# Side-chain replacements in a minibinder for a YpoC-like protein

The target was a YpoC-like domain-containing protein from Bacillaceae.

Target sequence: MDNDKIISDITEKWNARKEHLTSLFRNRDKSAVKVPMDEAIDAFLTFLFVMNGKRRPDKEIFQDDLIGLEYKPINLDERLSFILKKPNQYHSFVQLNELYLELLKLYAKMKIRKYKK

Starting binder: GYPEFVSLIEQLYAYIQKNGTPEQVERARKLFQRLIKNFPNASDEKKAEILSFLRGWARNIPKVDLDKALDDLEEEADEAE

Predicted structure:
């Protein structure tokens, strides 16, 4: 199945994870947030590289891997670095949600440019 | 740097004064005072983390739940001491 199907599946799972994480943070259950945050971060990275037509690195993401991406959120390196360092902080969840929204907007913009050609 | 740190704190505190409960305002005041006291002597790595945290918070106004943001701020202040 193509990249659009992959991105659609990630988006559907994010909507469910977002509700789950919202509940965990509401209950101040910070010990339970790490695994779903790690999974959501992993899915975000897949979304990012797939929409740019790039292969996702098998291991750690370095700054050089991000520099070559045409479509990426502003200040991605700084924002993602904080999230990876503090995955069970509520602040990281808020930022991750914003990164997903920004990526969706960029994806829509990318598809519009493709059709206008 | 220190001027950006001060600017972000002023922006965030002004928002909390306008939109927060008296209890949230007082909690924020105490936590920001602790952070201001400890920032100059924090490591370069900790300074960068604190700035990243404050920038992220400022970027996401008004979507941030204040009590949860203040819990996170307390964690950052504790780590800076």
């Amino acid at each position: 199945m193509d990249n659009d199907k992959i991105i659609s599946d990630i988006t559907e799972k994010w909507n469910a994870r977002k509700e789950h994480l919202t509940s965990l943070f509401r209950n101040r259950d910070k010990s339970a947030v790490k695994v779903p945050m790690d999974e959501a971060i992993d899915a975000f990275l897949t979304f990012l590289f797939v929409m740019n037509g790039k292969r996702r690195p098998d291991k750690e993401i370095f700054q050089d891997d991000l520099i070559g991406l045409e479509y990426k959120p502003i200040n991605l390196d700084e924002r993602l670095s904080f999230i990876l360092k503090k995955p069970n902080q509520y602040h990281s969840f808020v930022q991750l949600n914003e990164l997903y929204l920004e990526l969706l907007k960029l994806y829509a913009k990318m598809k519009i440019r493709k059709y206008k050609k | 740097g220190y001027p950006e740190f001060v600017s972000l704190i002023e922006q965030l505190y002004a928002y909390i004064q306008k939109n927060g409960t008296p209890e949230q305002v007082e909690r924020a005041r105490k936590l920001f005072q602790r952070l201001i006291k400890n920032f100059p002597n924090a490591s370069d790595e900790k300074k960068a983390e604190i700035l990243s945290f404050l920038r992220g918070w400022a970027r996401n106004i008004p979507k941030v739940d204040l009590d949860k943001a203040l819990d996170d701020l307390e964690e950052e202040a504790d780590e800076a001491e």

All structures and changes in binding described here were computed, not measured.

## Step 1: Lys63His/Glu75Gln

The binder carrying Lys63His/Glu75Gln was predicted to underperform its parent, the starting design. In the parent, Lys63 on helix 3 formed a salt bridge with target Glu98, and Glu75 on helix 4 paired with target Lys30 and Lys86. Giving up those charges may have hurt, but the variant could not be placed reliably on the target, and neither replacement was kept.

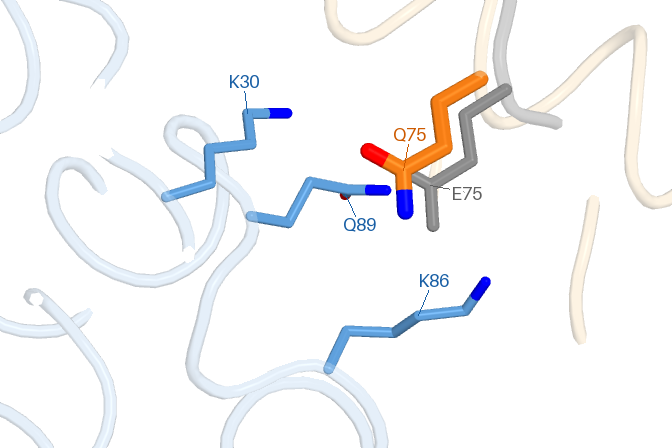
Glu75Gln overlaid on the parent's pose near target Lys30, Lys86 and Gln89, with the old side chain gray, the new one orange and target residues blue. Each close-up shows one of several predicted models, with close polar atoms joined by dashes; some don't hold up in repeat predictions, and the text doesn't count them.

## Step 2: Asp67Thr

Following Asp67Thr, the binder was expected to bind more weakly. Asp67, on helix 4, only grazed target Arg28, and the variant's position on the target was uncertain, so the contacts offered little explanation. Aspartate stayed.

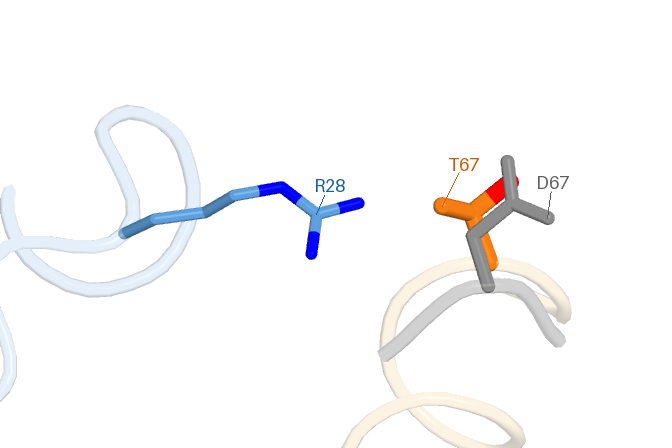
Asp67Thr overlaid on the parent's pose, beside target Arg28.

## Step 3: Gly56Thr

Gly56Thr left the modelled hold on the target about as it was. Where glycine on helix 3 had just reached target Gln95, threonine hydrogen-bonded to it and packed against target His91, Val94 and Gln95. Meanwhile, target Glu98 traded binder Lys63 for binder Arg59 and Asn60. Gains and losses may have cancelled, and the parent was retained.

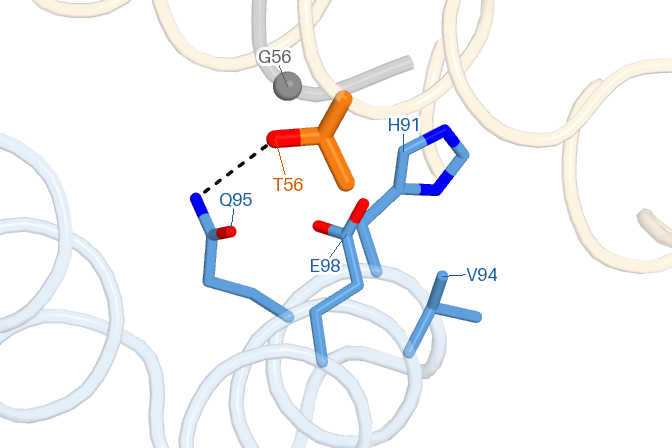
Gly56Thr with target His91, Val94, Gln95 and Glu98.

## Step 4: Lys68Leu

Lys68Leu greatly improved predicted affinity. Lys68, on helix 4, had rested against target Phe25 and Tyr90 without forming a salt bridge. Leucine kept those contacts and added packing against target Arg28. The aromatic rings probably favored a compact hydrophobic neighbor, which could cover them without the cost of partly burying a charge. This variant became the parent.

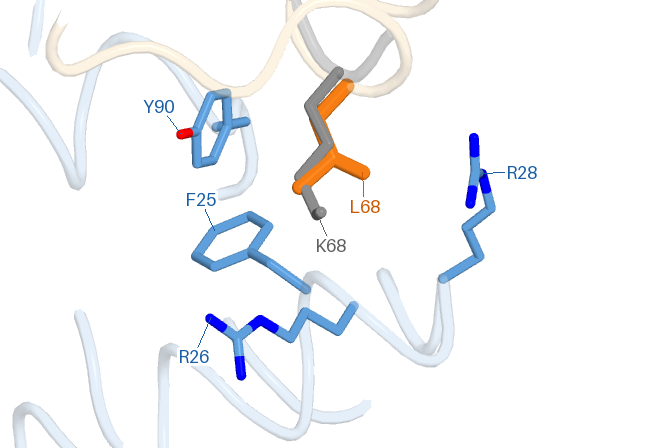
Lys68Leu with target Phe25, Arg26, Arg28 and Tyr90.

## Step 5: Asp65Ile/Leu68Trp

Asp65Ile/Leu68Trp amounted to a neutral change in computed binding. In the binder's loop, Ile65 preserved the backbone hydrogen bond to target Tyr90 but lost aspartate's packing against it. Trp68 still lay against target Phe25 and Tyr90, exchanging target Arg28 for Arg26, while binder Val64 gained contact with target Tyr90 and Val94. The pair was not carried forward.

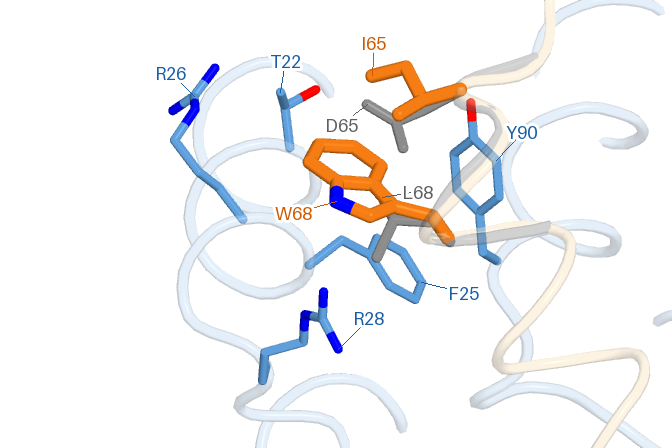
Asp65Ile/Leu68Trp with target Thr22, Phe25, Arg26, Arg28 and Tyr90.

## Step 6: Phe53Trp/Asp72Ser

With Phe53Trp/Asp72Ser, the binder fell far short of the parent in predicted binding. Asp72, on helix 4, had formed a salt bridge with target Lys30 and hydrogen bonds to the backbone of target Tyr90 and His91. The shorter, neutral serine engaged only target Gln89. On helix 3, Trp53 retained phenylalanine's packing against target Phe82 and His91. The lost aspartate network was a plausible cause, although the larger ring could also have contributed. Both replacements were dropped.

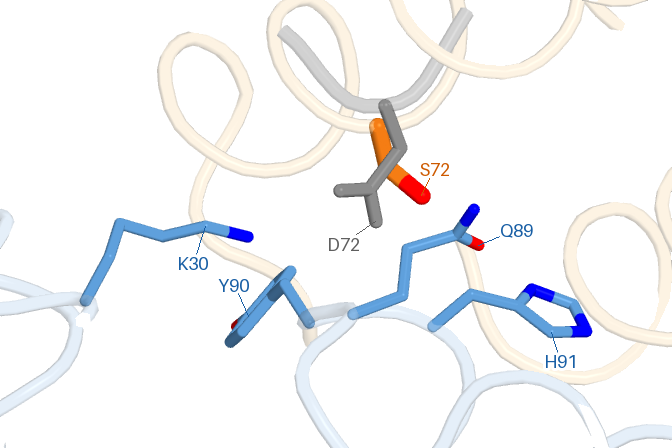
Asp72Ser with target Lys30, Gln89, Tyr90 and His91.

## Step 7: Glu79Arg

After Glu79Arg, modelled binding was weaker. Glu79, near the end of helix 4, had made a salt bridge with target Lys86. Arginine packed against that lysine but brought positive charges together, probably turning attraction into repulsion. The parent kept its glutamate.

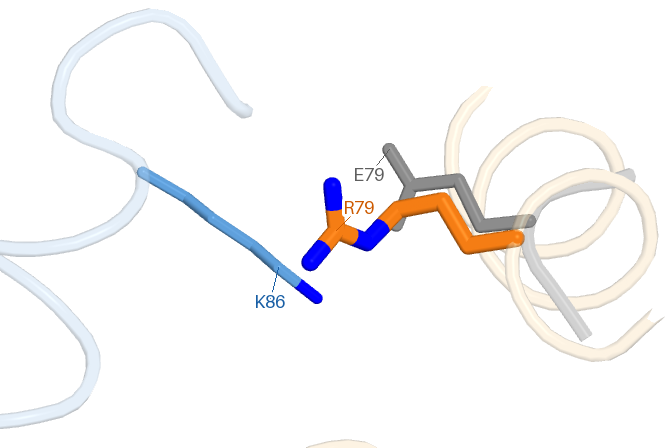
Glu79Arg beside target Lys86.

## Step 8: Arg55Trp

Arg55Trp loosened the binder's predicted hold. Arg55, on helix 3, had paired with target Glu78, whereas tryptophan found no lasting contact. Binder Arg59 took over the salt bridge, apparently without making up the loss, and the replacement was discarded.

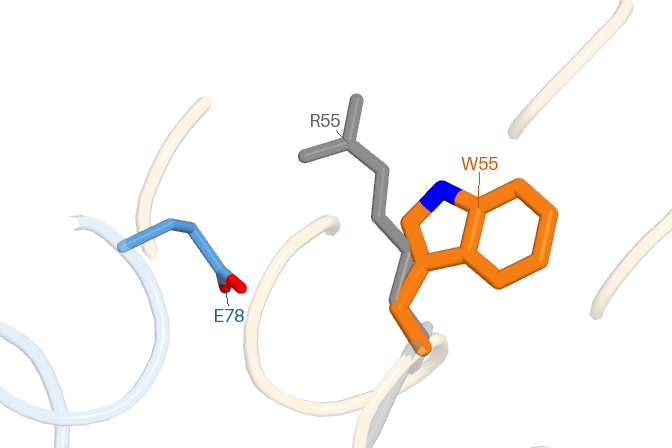
Arg55Trp beside target Glu78.

## Step 9: Leu68Trp

Leu68Trp on its own weakened computed affinity. Like leucine, tryptophan touched target Phe25, Arg28 and Tyr90, so the contacts alone did not explain the decline; its bulky, rigid ring may have fitted less comfortably. The neutral result in step 5 suggested that Asp65Ile had offset this cost there. Leu68 remained.

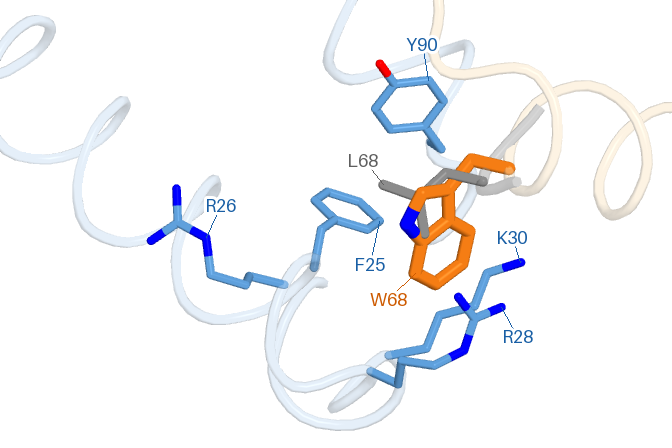
Leu68Trp with target Phe25, Arg26, Arg28, Lys30 and Tyr90.

## Step 10: Arg55Lys/Leu68Lys

Arg55Lys/Leu68Lys was a large downgrade to predicted binding. Lys55 maintained the salt bridge with target Glu78, though binder Ser52 lost its hydrogen bond to that residue. Lys68 gave up packing against target Arg28 and returned a charge to the aromatic patch. Reversing step 4 could account for a large loss by itself, which left the effect of Arg55Lys unresolved. The parent was unchanged.

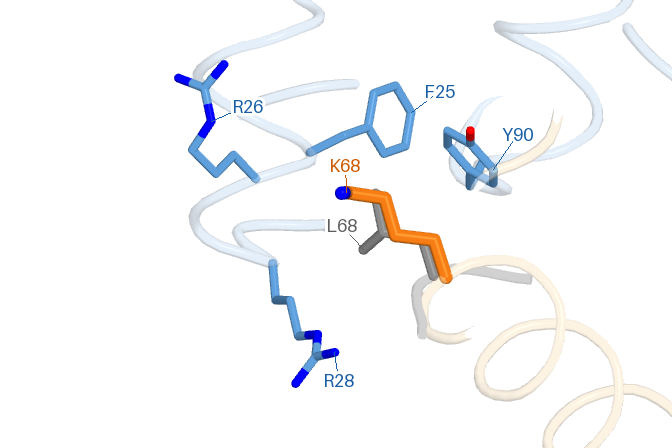
Leu68Lys with target Phe25, Arg26, Arg28 and Tyr90.

## Step 11: Arg59Asn

The Arg59Asn variant roughly matched the parent in modelled binding. Arg59, on helix 3, had sat close to the similarly charged target Arg79. Asparagine removed that pairing but made no consistent contact of its own. Any repulsion here seemed to cost little overall, and arginine stayed.

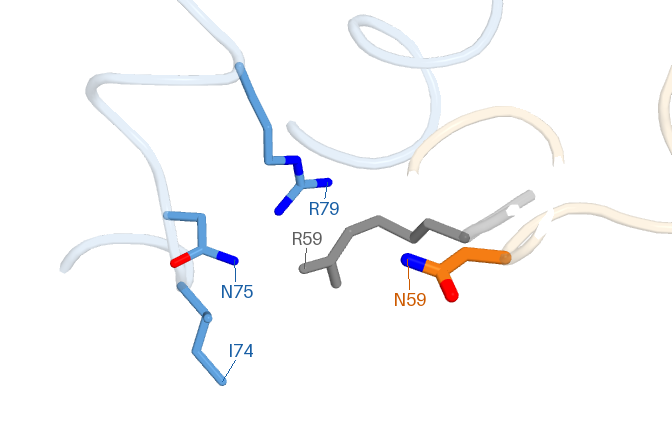
Arg59Asn with target Ile74, Asn75 and Arg79.

## Step 12: Glu49Asp/Trp57Asp

Following Glu49Asp/Trp57Asp, the binder was predicted to bind less strongly. Both positions lay on helix 3. Glu49 had packed against target Phe82 and formed salt bridges with target Lys85 and Lys86; the shorter aspartate kept only the bridge to Lys85. Asp57 replaced tryptophan's packing against target His91 with a hydrogen bond. Either reduced reach at 49 or a new charge at 57 might have been responsible, and neither was kept.

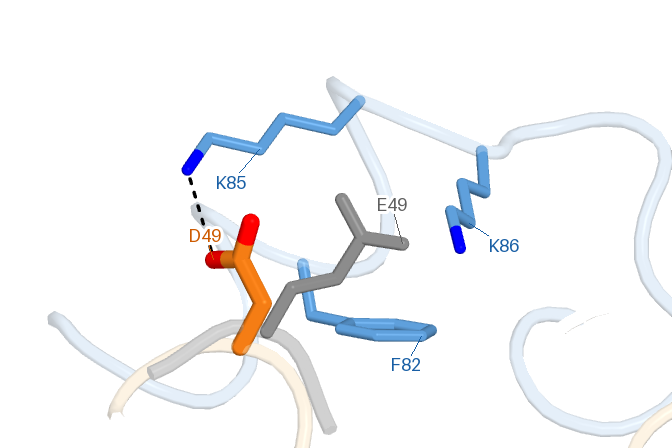
Glu49Asp with target Phe82, Lys85 and Lys86.

## Step 13: Trp57Ser/Asn60Ile

Trp57Ser/Asn60Ile tightened the computed hold on the target. Ser57 hydrogen-bonded to target His91, as aspartate had, but without a charge. One turn along helix 3, Asn60 had packed only against target Val94, while isoleucine also reached target His91 and Gln95. Binder Val64 settled against target Tyr90 and Val94 as well. A small polar residue beside a hydrophobic one may have seated the helix better, although their contributions were not separated. Both entered the parent.

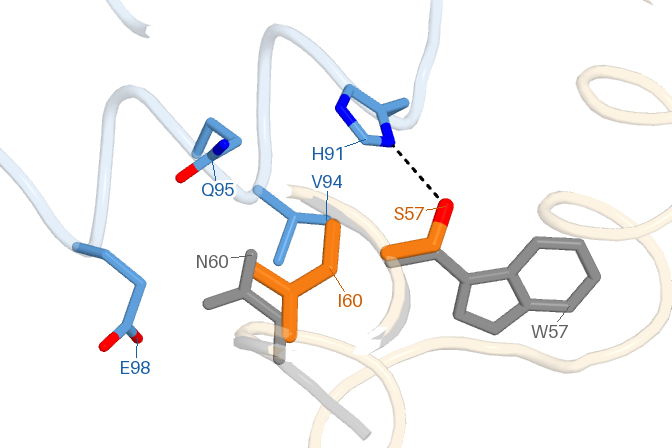
Trp57Ser/Asn60Ile with target His91, Val94, Gln95 and Glu98.

## Step 14: Glu49Asp/Asp72Gly

Glu49Asp/Asp72Gly sharply reduced predicted affinity. The salt bridge from position 49 moved from target Lys86 to Lys85. Glycine at 72 lost aspartate's packing against target Gln89 and Tyr90 and its hydrogen bond to the backbone of target His91; it may also have destabilized helix 4. Binder Ser52 and Glu76 lost hydrogen bonds too. As in step 6, removing Asp72 accompanied a large loss, but again alongside another replacement. The variant was set aside.

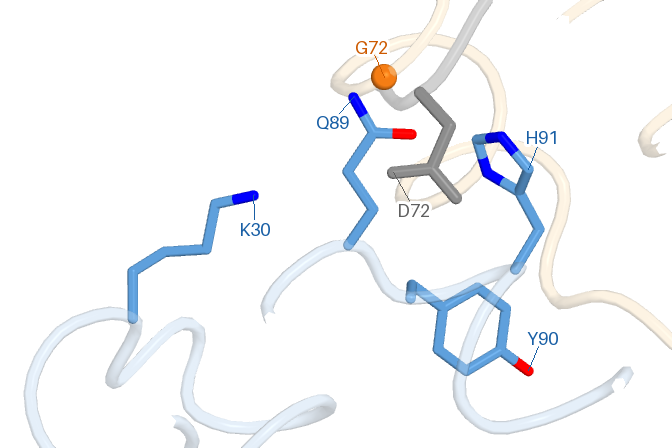
Asp72Gly with target Lys30, Gln89, Tyr90 and His91.

## Step 15: Glu49Ile/Ala69Trp

Glu49Ile/Ala69Trp was an upgrade to modelled binding. Direct contacts did little to explain it: Ile49 gave up the salt bridge with target Lys86 and only brushed that residue and target Phe82, while Trp69 on helix 4 remained, like alanine, at the fringe of target Tyr90. Elsewhere, target His91 gained backbone hydrogen bonds from binder Phe53 and Ser57 and packing from binder Asp72, so the benefit may have been indirect. The pair was carried forward.

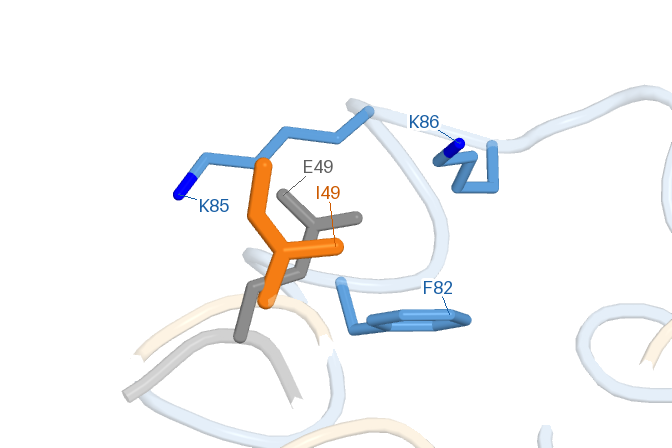
Glu49Ile with target Phe82, Lys85 and Lys86.

## Step 16: Ile60Leu

The binder carrying Ile60Leu was predicted to bind about as well as the parent. Leucine kept contact with target Val94 and Gln95 and exchanged target His91 for Glu98. The backbone hydrogen bonds gained in step 15 disappeared, suggesting that they were not essential. Either branched hydrophobic side chain seemed to suit the site, and isoleucine stayed.

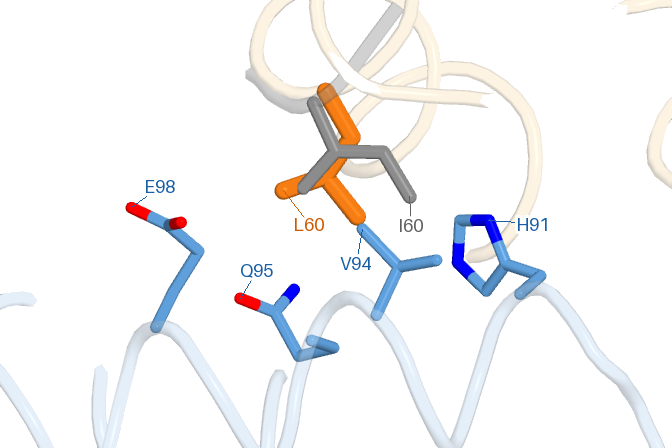
Ile60Leu with target His91, Val94, Gln95 and Glu98.

## The resulting design

The best design came from step 15 and carried Glu49Ile/Trp57Ser/Asn60Ile/Lys68Leu/Ala69Trp. It was predicted to bind far better than the start, with a confidently modelled interface.

Final sequence: GYPEFVSLIEQLYAYIQKNGTPEQVERARKLFQRLIKNFPNASDEKKAIILSFLRGSARIIPKVDLDLWLDDLEEEADEAE

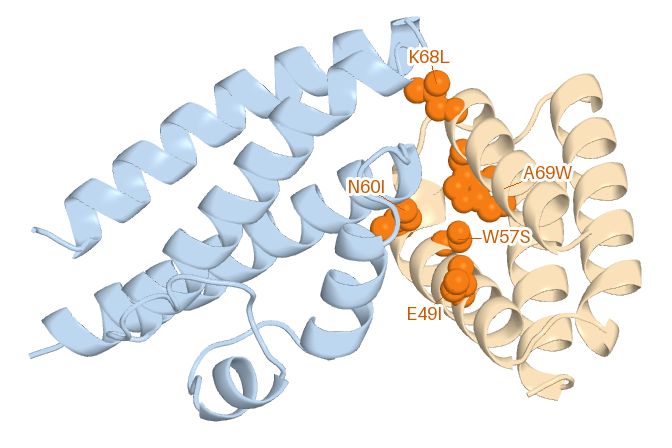
The final complex, with the target pale blue, the binder pale orange and side chains that differ from the start as orange spheres.

## What this target wants from a binder

The predictions favored compact hydrophobic packing around the target's Tyr90 and His91. The clearest preference was leucine at binder position 68, against target Phe25 and Tyr90. On helix 3, they favored isoleucine or leucine at 60, over target Val94, together with serine at 57 to hydrogen-bond with target His91. Binder Phe53 and Val64 completed this packing. Ile49 and Trp69 helped as a pair, despite little direct contact.

The favored designs also matched the target's charges. They kept aspartate at 72, facing target Lys30 and the backbone of Tyr90 and His91; glutamates at 75, 76 and 79, facing target Lys86; arginine at 55, facing target Glu78; and lysine at 63, facing target Glu98. Of these, only positions 55 and 79 were tested individually.

The predictions argued against lysine at 68, and less strongly against tryptophan introduced there alone. They also disfavored arginine at 79, tryptophan at 55, and both combinations that removed the aspartate at 72.